The target is a DUF4440 domain-containing protein from Alphaproteobacteria.

Target sequence: MDDDRVWSFEKSLWTGDPDHYRELVDDECLMALPQPPYVFGGAQAIEAVANTPRWSGVEFDDGRIARPQEGLIVIAYSVKASRGEETYEAHCTSTYRRLSHEEWRVVQHQQTPRILAPVVDEKR

Starting minibinder sequence: SEEEERAAELAEALRLYREVKEEIRRRGLEEDPEARAYLRALERYIERGKFYAFMLTYGLWKASQ

All structures and binding changes here were predicted by a computational model, and none was measured.

The first mutant changed the binder's Tyr38 to Phe and Tyr45 to Phe, and its predicted affinity slipped. Tyr38 had rested against the target's Pro36 and Pro37, whereas Phe38 reached only Pro36. Position 45 kept its contact with target Gln35, while binder Thr57 shifted from Gln35 to Pro36. Each replacement removed only a hydroxyl, so at least one of those groups probably helped seat the binder. Both tyrosines stayed.

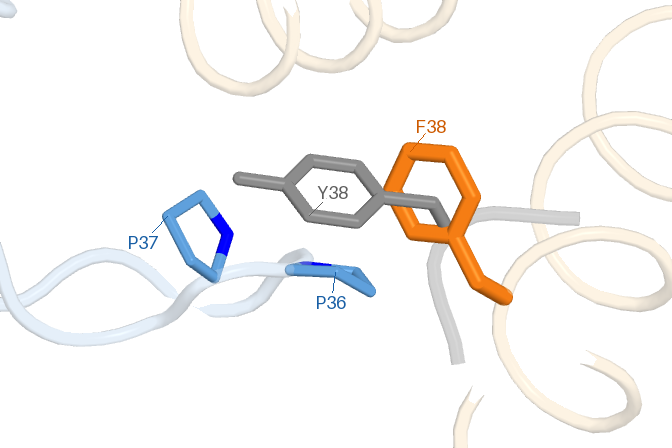
Binder Tyr38 to Phe beside target Pro36 and Pro37, with the old side chain gray, the new one orange and the target's residues blue. Only one of the repeated predictions is pictured each time, with dashes for its possible hydrogen bonds; some don't hold up in repeat predictions, and the text doesn't count them.

Against the parent sequence, still the starting design, Leu56 to Val with Leu60 to Phe was predicted to make a far poorer binder. Leu60 had nestled among the target's Pro37, Phe40 and Ala48, while Leu56 only grazed the nearby surface. The mutant could not be placed reliably on the target. A rigid ring may have crowded that hydrophobic patch, or the beta-branched valine may have unsettled the binder's third helix.

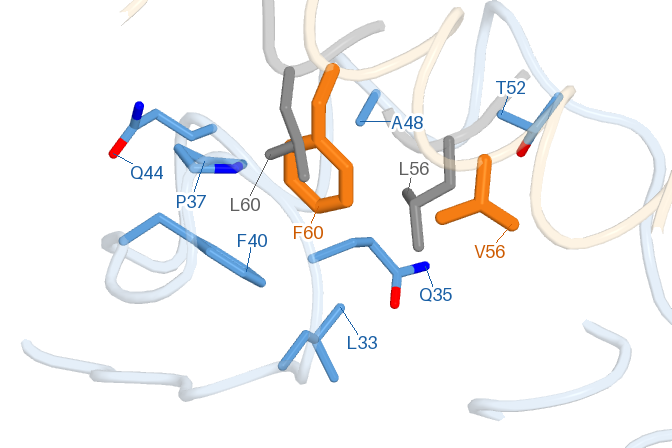
Binder Leu56 to Val and Leu60 to Phe, with target residues including Leu33, Pro37, Phe40 and Ala48.

Changing Tyr52 to Gln, in the binder's third helix, stabilized the modelled complex. The tyrosine had lain against the target's Thr52, Pro53 and Trp55. Glutamine still touched Thr52 and Trp55 and kept the main-chain hydrogen bond to target Glu86, but traded packing on Pro53 for a hydrogen bond to that residue's backbone. Binder Ser64 also gained a hydrogen bond to target Gln44. An amide able to pair with the loop's backbone apparently suited this spot better than a ring, and this mutant became the parent sequence.

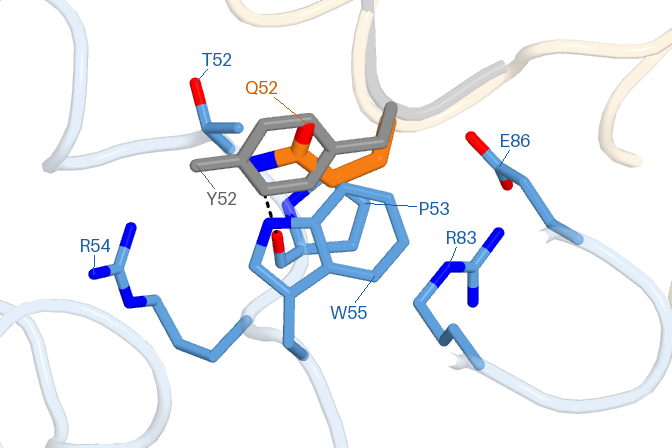
Binder Tyr52 to Gln, with target Thr52, Pro53, Trp55 and Glu86.

Binding was next examined for Tyr38 to Leu in the binder's second helix, and the prediction was a loss relative to the parent sequence. Like phenylalanine before it, leucine touched the target's Pro36 but missed Pro37, and the bond from binder Ser64 to target Gln44 also disappeared. Aromatic rings stack well on prolines, and tyrosine may have had the best reach across this pair. The replacement was not kept here.

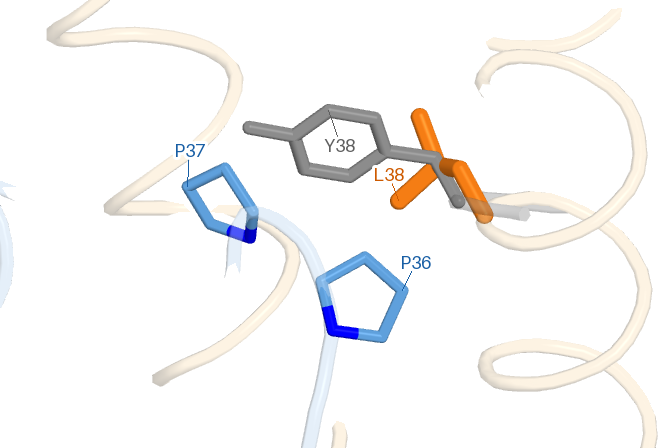
Binder Tyr38 to Leu next to target Pro36 and Pro37.

When the binder's Gln52 was changed to Met, predicted affinity fell sharply. Methionine spread across the target's Pro53, Arg54, Trp55, Arg83 and Glu86, but could not donate the hydrogen bond to the Pro53 backbone. Binder Lys50 also lost its bond to target Thr87, and binder Glu9 came near the like-charged target Glu86. Broader packing seemed a poor substitute for a well-placed polar group, so Gln52 stayed.

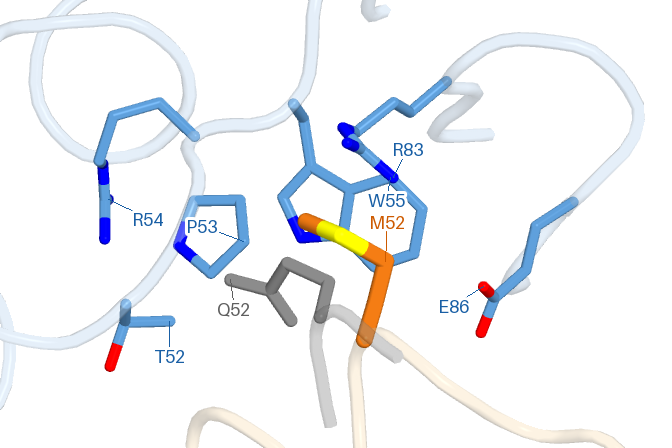
Binder Gln52 to Met among target Pro53, Arg54, Trp55, Arg83 and Glu86.

Compared with the parent sequence, Ala37 to Val was predicted to leave the binder about as good as before. Alanine had only brushed the target's Pro36 and Tyr38, and the larger valine settled against both. Some packing was added elsewhere, while binder Ser64 lost its hydrogen bond to target Gln44. These changes may have cancelled out, or each may have mattered little. Ala37 was retained.

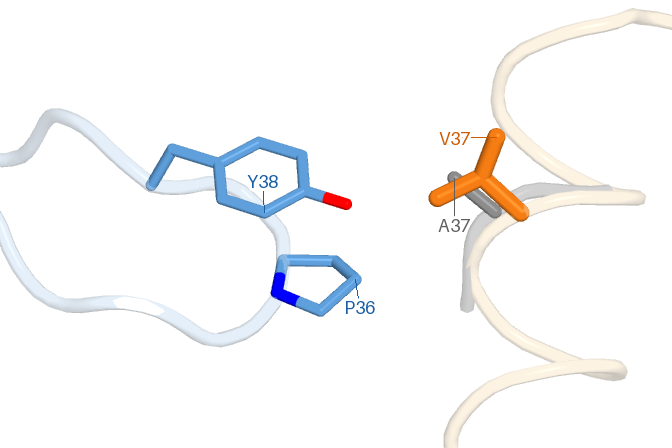
Binder Ala37 to Val beside target Pro36 and Tyr38.

Ser64 to Lys, near the binder's C terminus, greatly destabilized the predicted complex. Serine had hydrogen-bonded to the target's Gln44, and the lysine mutant had no dependable binding mode. Since the previous mutant had shed the same bond at no net cost, lysine's length or charge seemed the likelier problem.

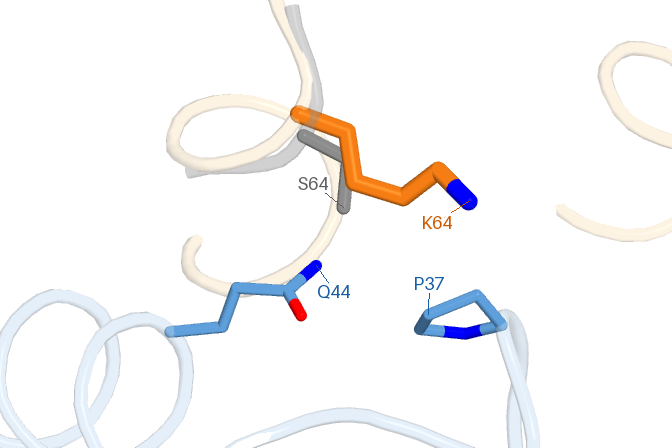
Binder Ser64 to Lys, overlaid on the parent's pose, with target Pro37 and Gln44.

For the mutant combining Tyr38 to Leu with Gly59 to Asn, computed binding showed a gain over the parent sequence. Binder Gly59 had scarcely reached the target's Ala48. Asparagine packed against target Ala48 and Asn51 and hydrogen-bonded to Thr52 and the Asn51 backbone, while binder Leu38 again touched only target Pro36. Because Leu38 alone had hurt this same parent, the gain most likely came from Asn59, which seemed to fill a vacant space with a suitably polar group. Both replacements were carried into the new parent sequence.

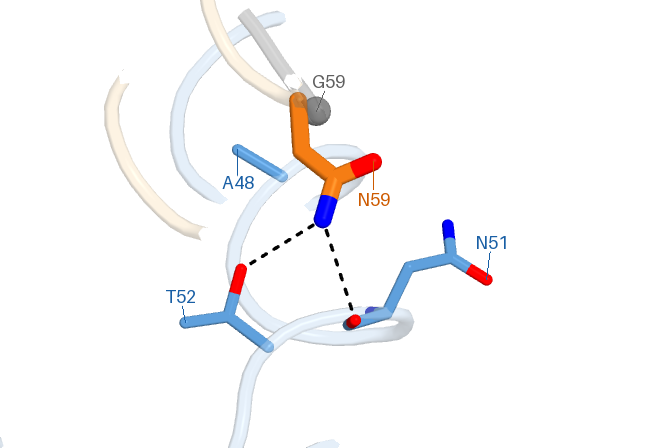
Binder Gly59 to Asn, with target Ala48, Asn51 and Thr52.

With Ala41 to Val and Asn59 to Lys, the binder's predicted affinity dropped steeply. In the parent, Ala41 had sat just within reach of the target's Pro36, and Asn59 had bonded to target Asn51 and Thr52. No trustworthy structure emerged for the mutant complex. Lysine was unlikely to reproduce the short amide's geometry, and valine could have crowded the proline, but their effects were not separated.

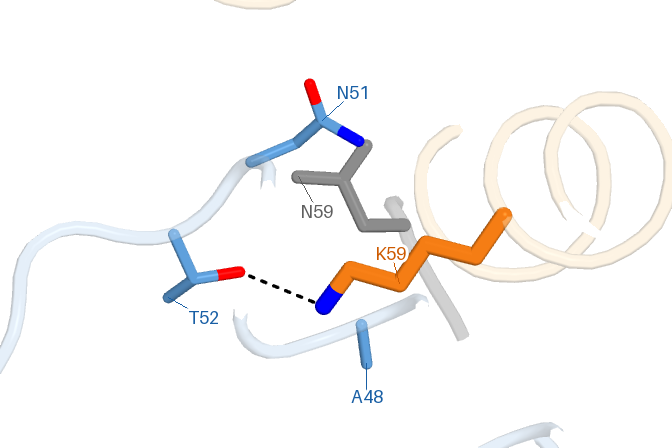
Binder Asn59 to Lys near target Ala48, Asn51 and Thr52.

Set against the parent sequence, Lys50 to Ala was expected to bind about equally well. This binder loop residue had leaned on the target's Glu86 and hydrogen-bonded to the backbone of Thr87. Alanine kept the packing and gave up the bond, which suggested that the bond was worth little, as is common when a flexible side chain competes with water. The parent sequence stood.

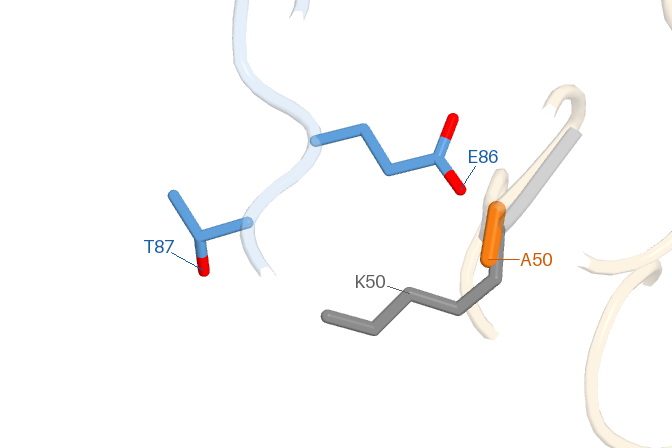
Binder Lys50 to Ala beside target Glu86 and Thr87.

Arg6 to Lys, in the binder's first helix, left the stability of the modelled complex essentially unchanged. Arginine had made only glancing contact with the target's Glu85, and lysine made no lasting contact. The replacement preserved the positive charge and apparently gave up little at this edge of the interface. It was not adopted.

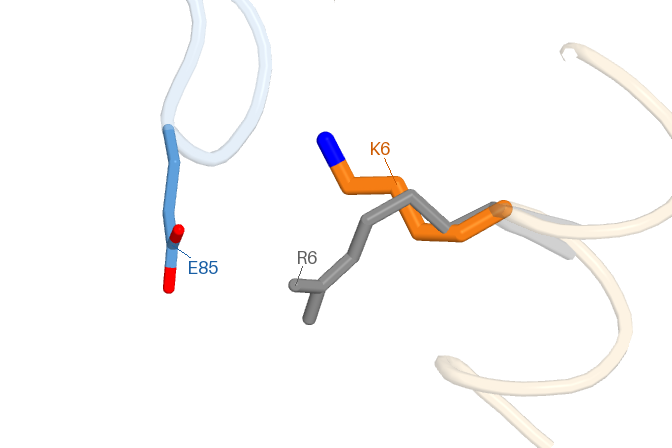
Binder Arg6 to Lys, with target Glu85.

Binding was then computed for Arg40 to Asp together with Arg48 to Trp, and the result was a large loss relative to the parent sequence. Binder Arg40 had no persistent partner on the target, and binder Arg48 only skimmed target Asp121. The mutant gave no convincing bound arrangement, and those sparse contacts did not explain why. Lost positive charge, tryptophan's bulk and aspartate's poor fit in helices were all possible causes.

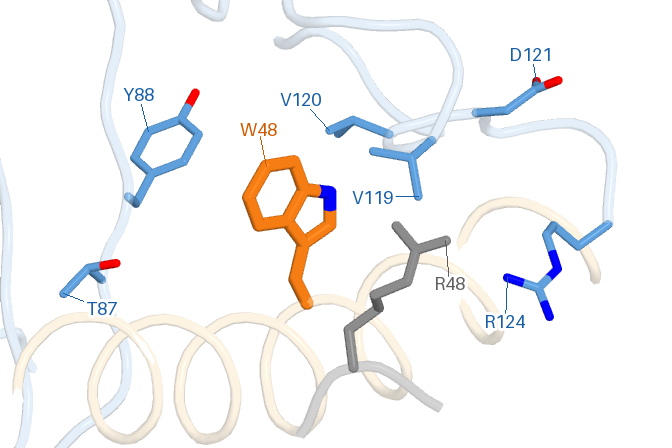
Binder Arg48 to Trp, overlaid on the parent's pose, with target residues including Tyr88, Asp121 and Arg124.

When Arg40 to Ala and Lys50 to Ala were made together, the binder's predicted affinity was preserved. Position 40 stayed clear of the target, and Ala50 again touched target Glu86 without bonding to Thr87. Arg40 itself thus looked dispensable, which pointed to the introduced aspartate, the change at position 48 or their combination as the previous mutant's trouble. Neither alanine was carried forward.

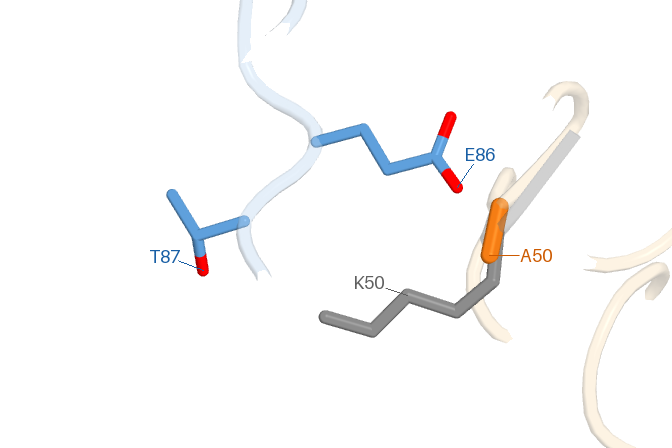
The binder's Lys50 to Ala replacement, with target Glu86 and Thr87.

Relative to the parent sequence, Arg44 to Gln plus Ala63 to Gln was predicted to give a much weaker binder. Binder Arg44 had made no stable target contact, whereas Ala63 had sat against Gln44 and Glu47 on a target helix. The mutant's placement was too uncertain to read new contacts. A longer side chain at position 63 may have held the helices apart, although the replacement at 44 could also have contributed.

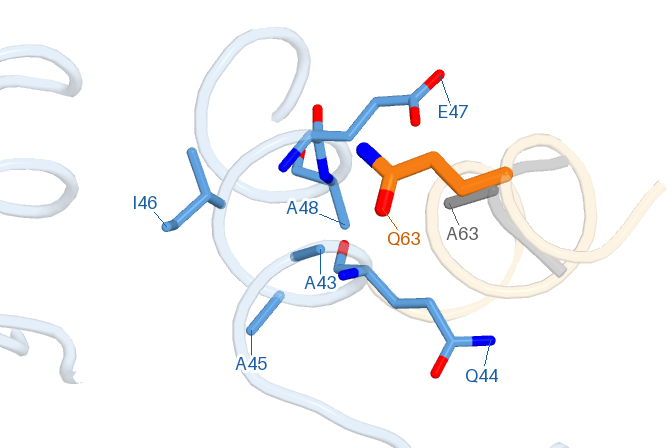
Binder Ala63 to Gln, overlaid on the parent's pose, with target residues Ala43 through Ala48.

Changing the binder's Glu47 to Ile left the predicted complex about as stable as before. Neither side chain engaged the target steadily, which probably explained why exchanging an acid for a hydrophobic group mattered so little. The glutamate stayed.

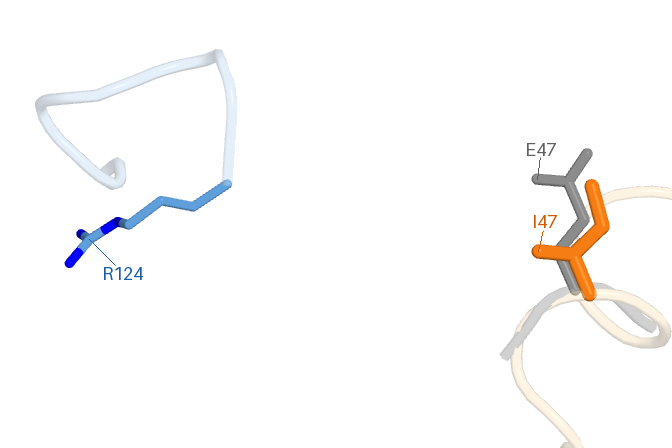
Binder Glu47 to Ile, with target Arg124.

For the binder's Lys50 to Glu mutant, computed binding was on a par with the parent sequence. Glutamate still lay against the target's Glu86 and, like alanine, lacked the bond to Thr87. Even a charge reversal beside an acidic residue was tolerated, so this position did not appear to depend on charge. Lys50 remained.

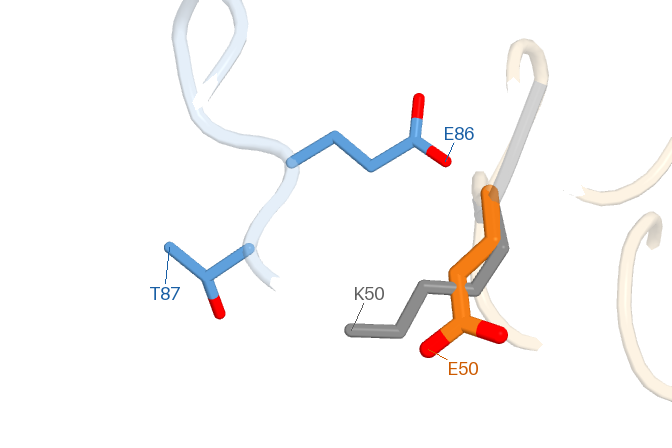
Binder Lys50 to Glu next to target Glu86 and Thr87.

With Glu43 to Lys and Ser64 to Val, the binder's predicted affinity held steady. Position 43 had no regular target contact in either form. Ser64 only lightly touched the target's Pro37 and Gln44 in this parent, and valine made fuller contact with both. Position 64 therefore seemed to accept a compact, uncharged side chain, in contrast to the earlier lysine. The parent sequence was kept.

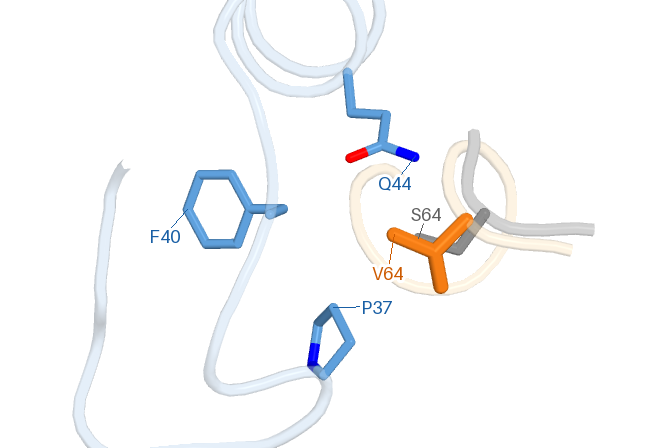
Binder Ser64 to Val near target Pro37, Phe40 and Gln44.

Glu47 to Arg combined with Leu60 to Thr destabilized the modelled complex. Binder position 47 again stayed off the target. Thr60 kept the leucine's contacts with target Pro37 and Phe40 but lost Ala48. Binder Thr57 also left target Gln35, and new packing elsewhere did not make up the difference. Given the earlier tolerance at position 47, the smaller, more polar threonine was the likelier cause, though it was not tested alone.

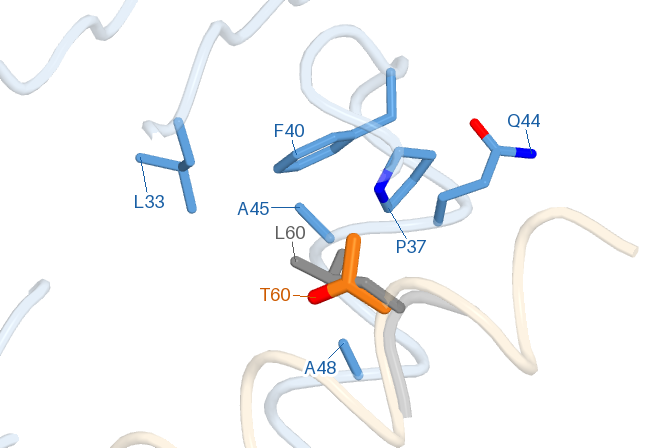
Binder Leu60 to Thr, with target residues including Pro37, Phe40 and Ala48.

The best design by predicted binding carried Tyr38 to Leu, Tyr52 to Gln and Gly59 to Asn, and its interface was modelled with confidence.

Final sequence: SEEEERAAELAEALRLYREVKEEIRRRGLEEDPEARALLRALERYIERGKFQAFMLTYNLWKASQ

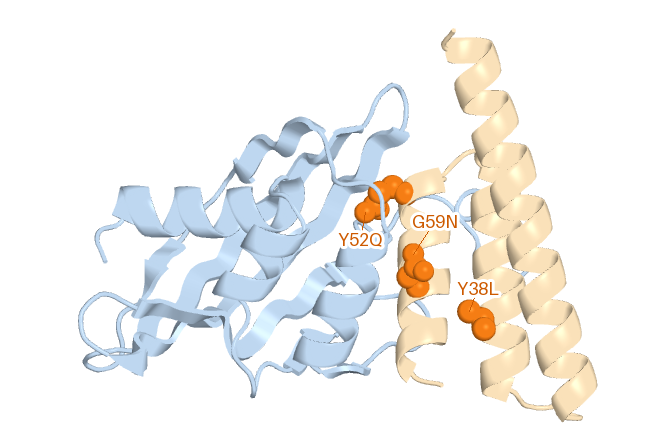
The whole final complex, with the target pale blue, the binder pale orange and the side chains that differ from the start as orange spheres.

Overall, the predictions favored a binder whose third helix offered amides to the target's Asn51 to Pro53 stretch: Gln52 for the backbone of Pro53, and Asn59 for Thr52 and the backbone of Asn51. They also favored keeping leucine at binder position 60, against target Pro37, Phe40 and Ala48, and a small alanine at 63, though both lessons came from double mutants. At binder position 38, tyrosine covered the target's prolines better than leucine, which was carried along with Asn59. The final model also had main-chain hydrogen bonds from binder residues 51 to 53 to target Glu86, binder Phe51 and Met55 against target Pro53, and a salt bridge from binder Glu9 to target Arg83, none of them tested directly.

Binder positions 6, 37, 43, 47 and 50 appeared tolerant. The predictions argued against methionine at 52 and lysine at 64 and, less certainly because the replacements came in pairs, against lysine at 59, phenylalanine or threonine at 60 and glutamine at 63. Extra packing alone brought no predicted gain, and the favored side chains were modest in size and able to hydrogen-bond to the target's backbone.